# Interface edits to a minibinder against a Mesorhizobium thioesterase

A tyrosine near the start of an accessible β-strand marked the binding site on the target, a thioesterase from Mesorhizobium. A 66-residue minibinder was modelled against this ring, the strand and a nearby helix. Every structure and outcome described here was predicted by computation, and none was measured.

Target sequence: MSIASPFISEPMEIQREWCGAAEQLANAYYNVVFDRGAEGAFESLGMGTGYTQRRGLSFYTAEAHVCFIRPLHAGDQVVVKFQILDFDEKRIRSYQEIHHLDGWLAATTEVMSLHVDLDGPRVVPFPDDVKERLDAMAAAHATLPLPERAGRHIEIS

Starting binder: MKKPKVFPGEDPGSAIVVFPKEEDSDDVLAAVEIETKDGSQRFRATGLLPPEKLDEAAIAYQEKLN

Folding the sequences together gives this model.
Amino acid sequence: MSIASPFISEPMEIQREWCGAAEQLANAYYNVVFDRGAEGAFESLGMGTGYTQRRGLSFYTAEAHVCFIRPLHAGDQVVVKFQILDFDEKRIRSYQEIHHLDGWLAATTEVMSLHVDLDGPRVVPFPDDVKERLDAMAAAHATLPLPERAGRHIEIS
Amino acid sequence: MKKPKVFPGEDPGSAIVVFPKEEDSDDVLAAVEIETKDGSQRFRATGLLPPEKLDEAAIAYQEKLN
């Protein structure tokens, strides 16, 4: 079984509760869609449900840059595409796209995530099993074109 | 009770969302700087910010704009 490149979420429906005027998805709730869309990718890295409870480890967001391209509305069906852009021993820079099921791009985000030991809290290296999966996923995603909206604003330095 | 406070940032269209350490506390747990420009938003955390707090910051910012 090959590693999905990019990772693609299950379809999701835009909820009315996330929308404001004209049933348009409010900008803040794009982050909810991105977060839910990334869950499967992090699950395949071994950092899914229960990771924190089992190991006292988590990943936190240091920076995010969201671009809004085409408005979504209540009832729209979407998928989220996820790819790793870069990583080191304790950080991941990732990129996601929200695509309407009709095929158009609605929004993008670029995120810097930090791996954290909650008994601190402090930034710590990934465990070996997670690092191995991260290496594999990143290698698979390295064959993808560099996304147009991945910028120099968020870098591992 | 645990609603973050939203302050204007230094640049136009920016804000700082501050999460207090405890209810009625002046101590800060974390903060998120939010900038809105030309069809995008940028978020930068000060401190270690769980993912759900970034969502909460974005929502609080949106509500303040309304």

The tyrosine, target Y60, lay against binder L48, P50 and P51. The binder's fourth strand and the loop leading into it formed backbone hydrogen bonds with target A62, A64, V66 and F68, while its first helix covered target A28, Y29 and N31. All edits were made to the binder, and each step was compared with the running best.

## Step 1: F43M

F43, in the pairing strand, packed against target A64 and hydrogen-bonded to its backbone. With methionine there, the ranking was essentially unchanged, and the starting design was retained. M43 kept the backbone bond but lost the packing, and binder Q62 lost contact with target A28. The ring therefore appeared dispensable if another hydrophobic side chain replaced it.

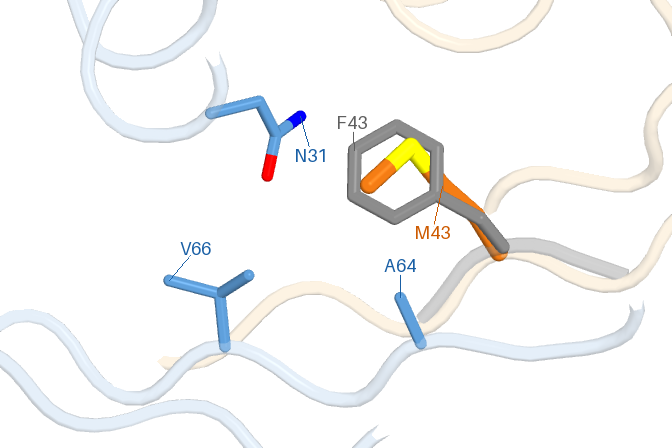
F43M is shown beside target N31, A64 and V66, with the old side chain gray, the new one orange and target residues blue. The close-ups each come from a single predicted structure, whose polar contacts are dashed; some don't hold up in repeat predictions, and the text doesn't count them.

## Step 2: P50E and A57V

Loop residue P50 rested on target Y60, whereas helix residue A57 had no consistent target partner. The pair ranked far worse and was dropped. No reliable binding pose emerged. Losing proline's rigidity or placing a β-branched residue in the helix could each have contributed.

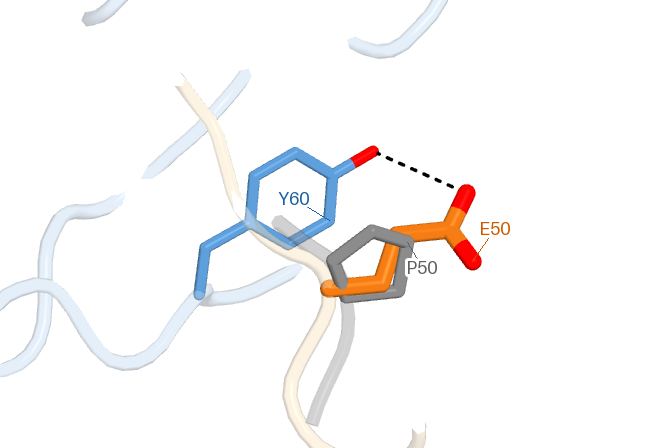
P50E is shown beside target Y60.

## Step 3: F43W and L48F

Larger side chains replaced F43, which contacted target A64, and loop residue L48, which touched target Y60 and P121. The predicted effect was negative, and neither edit was kept. The binder could not be placed with confidence, perhaps because one or both rings were too bulky.

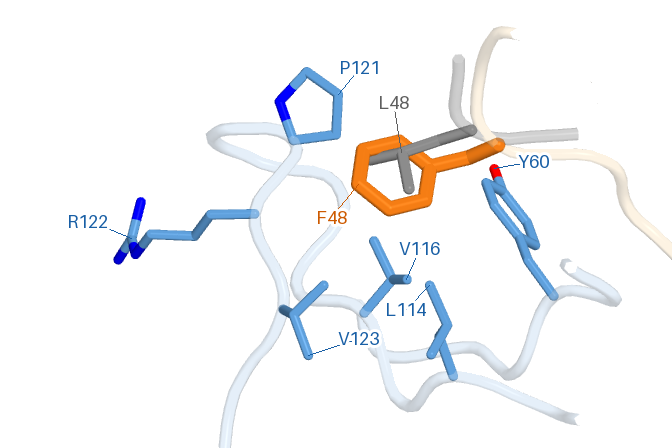
L48F is shown among target Y60, V116, P121 and R122.

## Step 4: R44E

Strand residue R44 formed a salt bridge with target E63. Reversing its charge made the design rank far worse, so arginine stayed. The pose became uncertain, plausibly because an attraction to E63 had turned into repulsion.

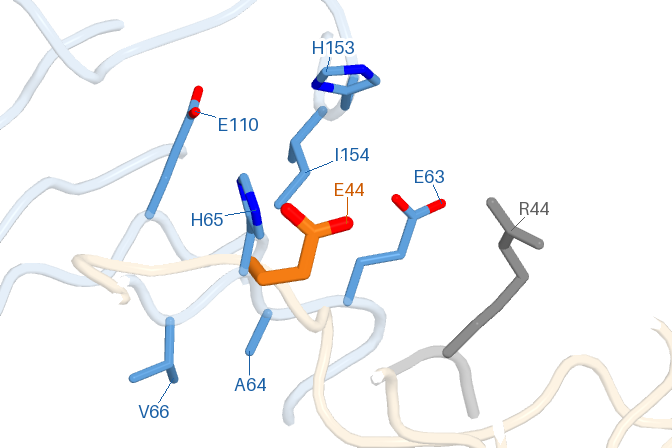
R44E is overlaid on the earlier pose near target E63, H65 and H153.

## Step 5: R44K, P50G and L54N

R44 paired with target E63, P50 touched target Y60, and helix residue L54 lay against target T61. The combined predicted effect was strongly negative, and the edits were discarded. No dependable pose was available to explain it. Lysine preserved the charge, but its shorter reach, a looser loop or the loss of leucine packing might have mattered.

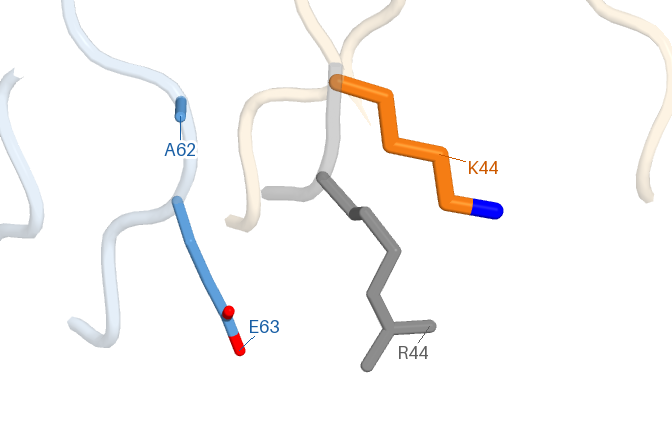
R44K is shown with target A62 and E63.

## Step 6: L49F and D55E

Loop residue L49 made a backbone hydrogen bond with target T61. Helix residue D55 touched target N31, close to the like charge of target D35. This variant ranked far worse and was set aside. Its placement was unresolved. Glutamate retained the potentially unfavorable charge, and phenylalanine may have disturbed the loop.

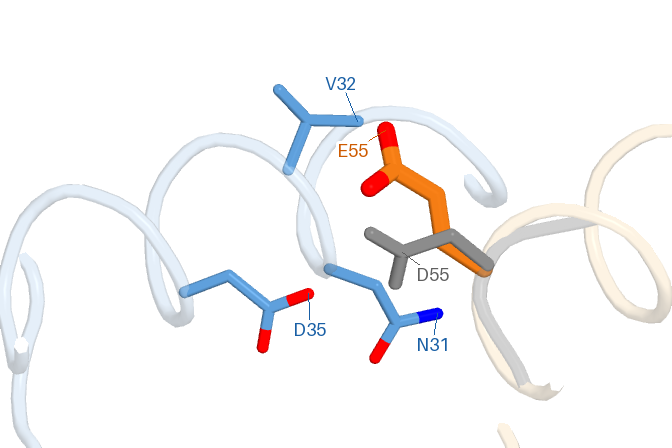
D55E is overlaid on the earlier pose beside target N31, V32 and D35.

## Step 7: G39P

G39, just before the pairing strand, hydrogen-bonded to the backbone of target F68. Proline had a large negative predicted effect, and glycine remained. No convincing complex was obtained. Proline lacks an amide hydrogen and restricts the backbone, either of which could have disrupted this end of the pairing.

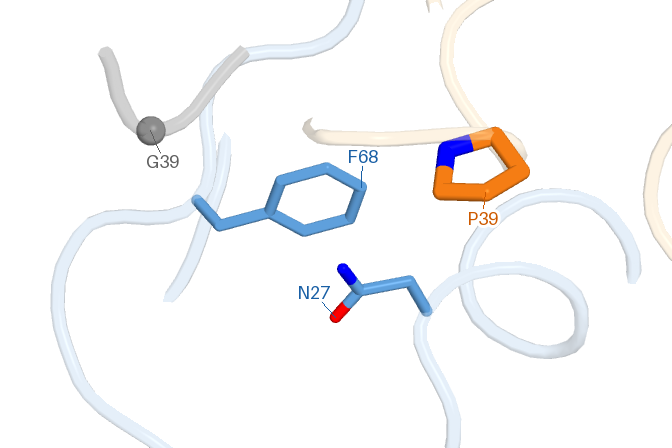
G39P is overlaid on the earlier pose near target N27 and F68.

## Step 8: S40T, F43Y and D55L

Strand residue S40 hydrogen-bonded to target H65 and touched C67. Binder F43 lay on target A64, and binder D55 sat against target N31, near D35. Together the edits ranked better and became the running best.

T40 packed against H65 and C67 without the hydrogen bond. Y43 kept the A64 contacts and added a hydrogen bond to N31, while L55 met target V32. Binder Q62 lost its contact with target A28. The new polar bond and the removal of an acid near D35 were both plausible benefits, but no edit was tested alone.

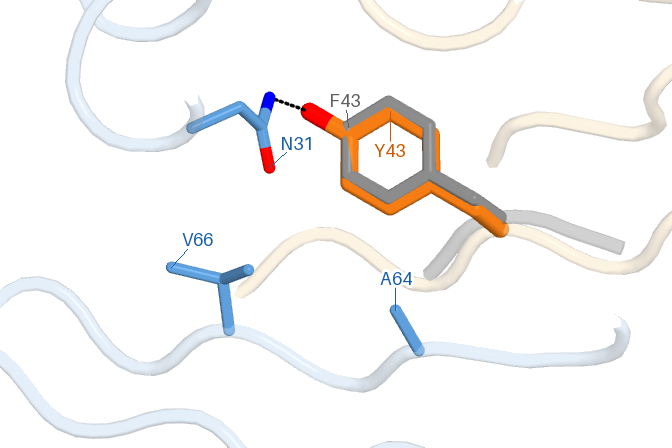
F43Y is shown with target N31, A64 and V66.

## Step 9: R42H, L48F and L49I

Strand residue R42 lay against target H65. In the loop, L48 contacted target Y60, P121 and R122, while L49 only grazed target Y60 and T61. The design ranked far worse and was not pursued. It had no trustworthy pose. Phenylalanine at 48 had again accompanied a decline, suggesting a poor fit, although other edits were present each time.

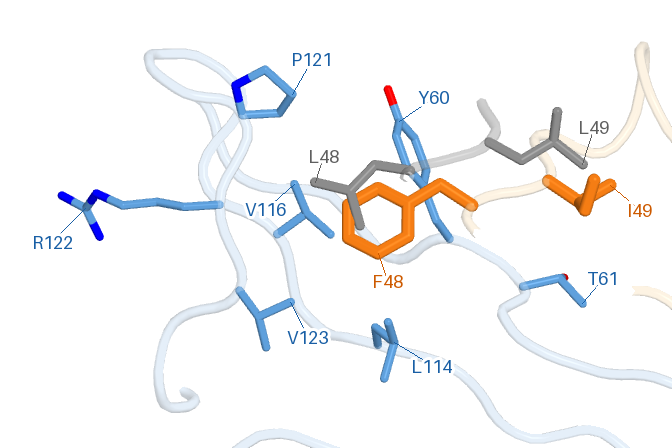
L48F and L49I are shown near target Y60, T61, P121 and R122.

## Step 10: A45V and I59L

Strand residue A45 paired with and packed against target A62, and helix residue I59 touched target Y29. The predicted effect was positive, and both edits were carried forward.

V45 preserved the A62 contacts, and L59 reached target A28 as well as Y29. Binder L55 also gained contacts with those residues, and binder Q62 hydrogen-bonded to the A28 backbone. Valine suits strands and leucine suits helices, so either edit may have helped seat the binder.

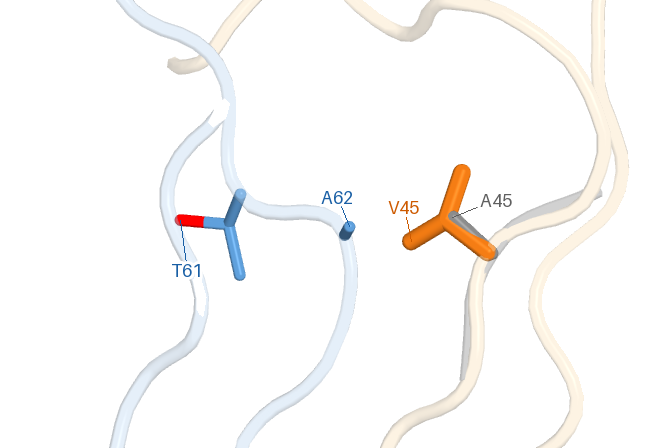
A45V is shown beside target T61 and A62.

## Step 11: Y43R

Y43 hydrogen-bonded to target N31 while pairing with and packing against A64. Arginine ranked far worse, leaving tyrosine in place. The binding geometry could not be established. Since phenylalanine and methionine had been tolerated, a charge in this sheltered position seemed a likelier cause than loss of the ring or hydroxyl.

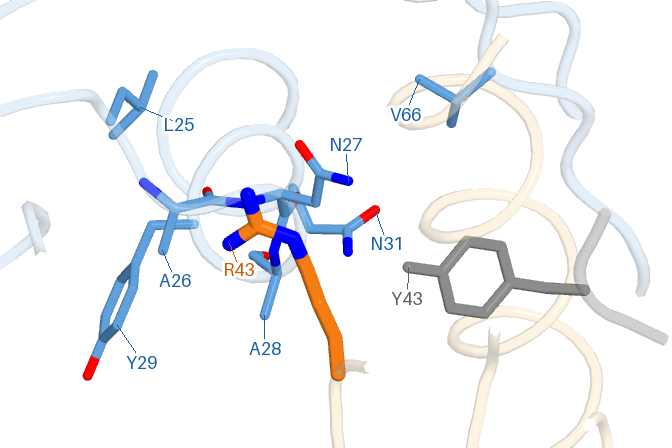
Y43R is overlaid on the earlier pose near target A28, N31 and V66.

## Step 12: R44L

Leucine replaced R44, which still formed its salt bridge with target E63. A strongly negative predicted effect followed, and the edit was rejected. No pose was well supported. Because a neutral replacement also fared badly, the decline in step 4 probably reflected the loss of arginine as well as any repulsion.

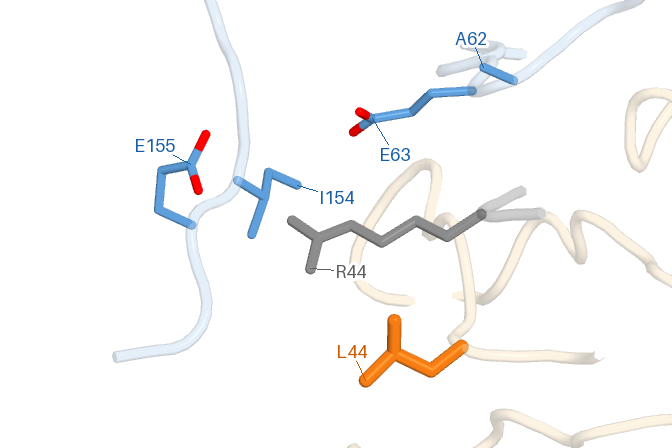
R44L is overlaid on the earlier pose beside target A62 and E63.

## Step 13: Q41L

Strand residue Q41 bonded to the backbone of target V66 and leaned on F68. Leucine left the ranking about level, and the running best was unchanged. L41 made the same contacts, suggesting that the glutamine amide contributed little.

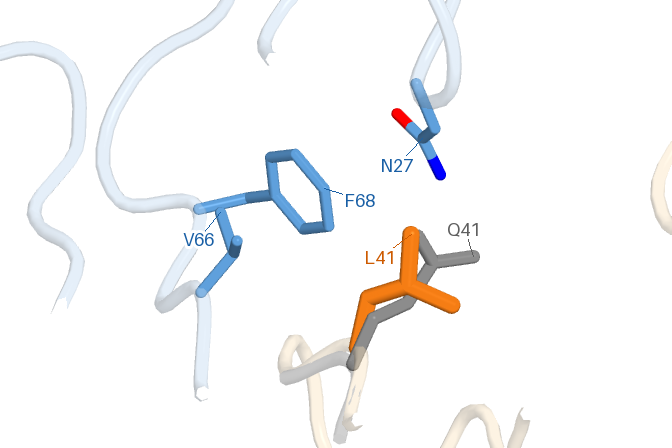
Q41L is shown with target N27, V66 and F68.

## Step 14: A58L

A58, on the binder helix, touched target A28. With leucine the design ranked better, and the edit joined the running best. L58 contacted both A28 and N31 of the target, and binder L48 gained a contact with target V116. The longer side chain probably filled space between the helices that alanine had left open.

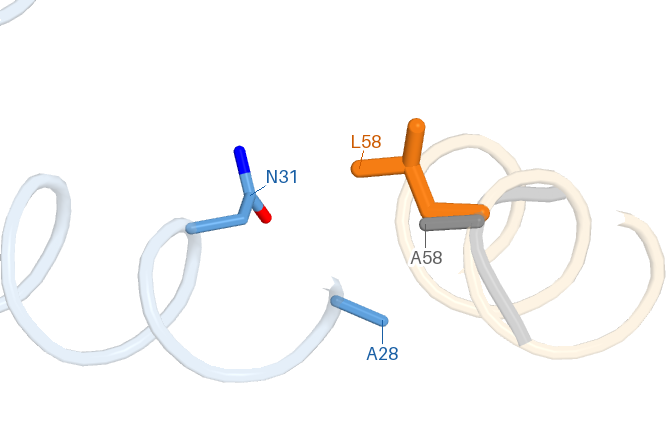
A58L is shown beside target A28 and N31.

## Step 15: R42Q, P50E and L55I

R42 now hydrogen-bonded to target H65 as well as packing against it. P50 rested on target Y60, and L55 on target Y29 and V32. The predicted effect was negative, so the edits were not adopted.

Q42 kept the H65 packing without the hydrogen bond, E50 still touched Y60, and I55 exchanged Y29 for target N31 while retaining V32. The lost bond, a more flexible loop or the shifted helix packing could each have been responsible.

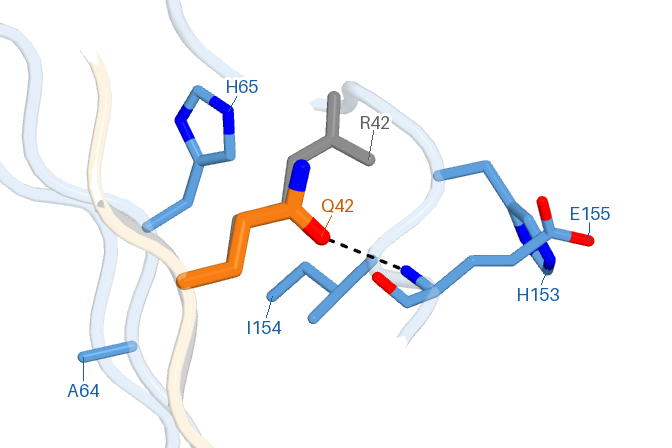
R42Q is shown near target A64, H65 and H153.

## Step 16: L48T and L49Y

L48 nestled among target Y60, V116, P121 and R122, while L49 only brushed Y60. The variant ranked far worse, and both leucines were retained. T48 lost the R122 contact, Y49 remained marginal, and binder P50 no longer packed against Y60. A smaller, more polar residue at 48 or a larger one at 49 may have unseated the loop.

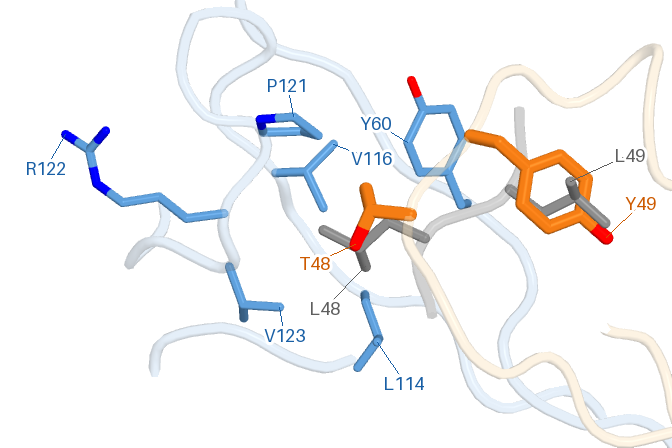
L48T and L49Y are shown among target Y60, V116, P121 and R122.

## Step 17: E35D and Y43D

Binder E35, in the third strand, made no persistent target contact, whereas Y43 engaged target N31 and A64. The predicted effect was large and negative, and the running best stood. The complex could not be modelled reliably. Charge at 43 was the likelier cause, consistent with step 11, although E35D was not separately tested.

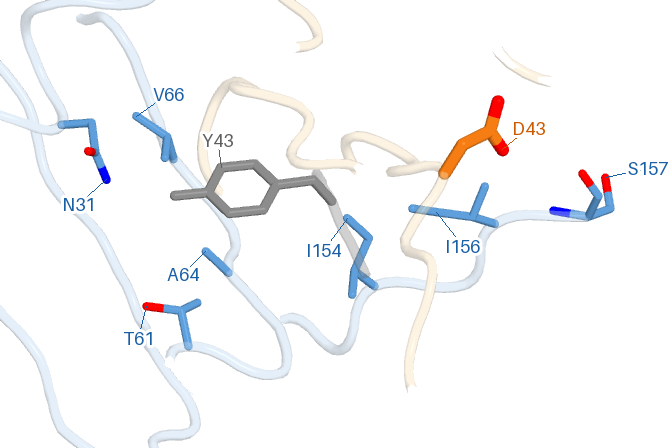
Y43D is overlaid on the earlier pose near target N31, A64 and V66.

## The design with S40T, F43Y, A45V, D55L, A58L and I59L

The overall best design combined the edits of steps 8, 10 and 14. It ranked far better than the start, and its interface was predicted with confidence.

Final binder: MKKPKVFPGEDPGSAIVVFPKEEDSDDVLAAVEIETKDGTQRYRVTGLLPPEKLLEALLAYQEKLN

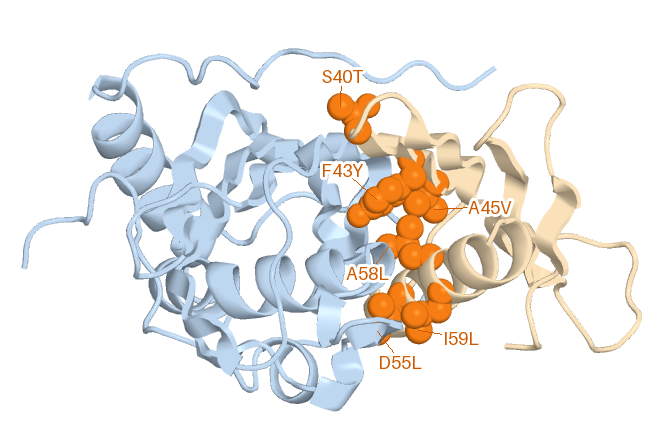
The final complex is shown with the target pale blue, the binder pale orange and side chains that differ from the start as orange spheres.

## What the predictions favored

The predictions favored a binder strand paired along target A62 to F68, through the backbones of binder G39, Q41, Y43 and V45. Position 43 suited an uncharged, largely hydrophobic side chain, with tyrosine also bonding to target N31, while position 41 accepted glutamine or leucine. Binder T40 and R42 covered target H65. Arginine was preferred at 44, although its salt bridge with target E63 was not among the final contacts, leaving the reason uncertain.

On the binder helix, the favored design presented leucines at 55, 58 and 59 to target A28, Y29, N31 and V32, with only the benefit of L58 shown in isolation. Binder L54 covered target T61, and binder L48, P50 and P51 gathered around target Y60.

The predictions disfavored proline at binder position 39, charge at 43 and replacement of R44. On the weaker evidence of combined edits, they also argued against an acid at 55, replacement of R42 and changes to the loop at 48 to 50.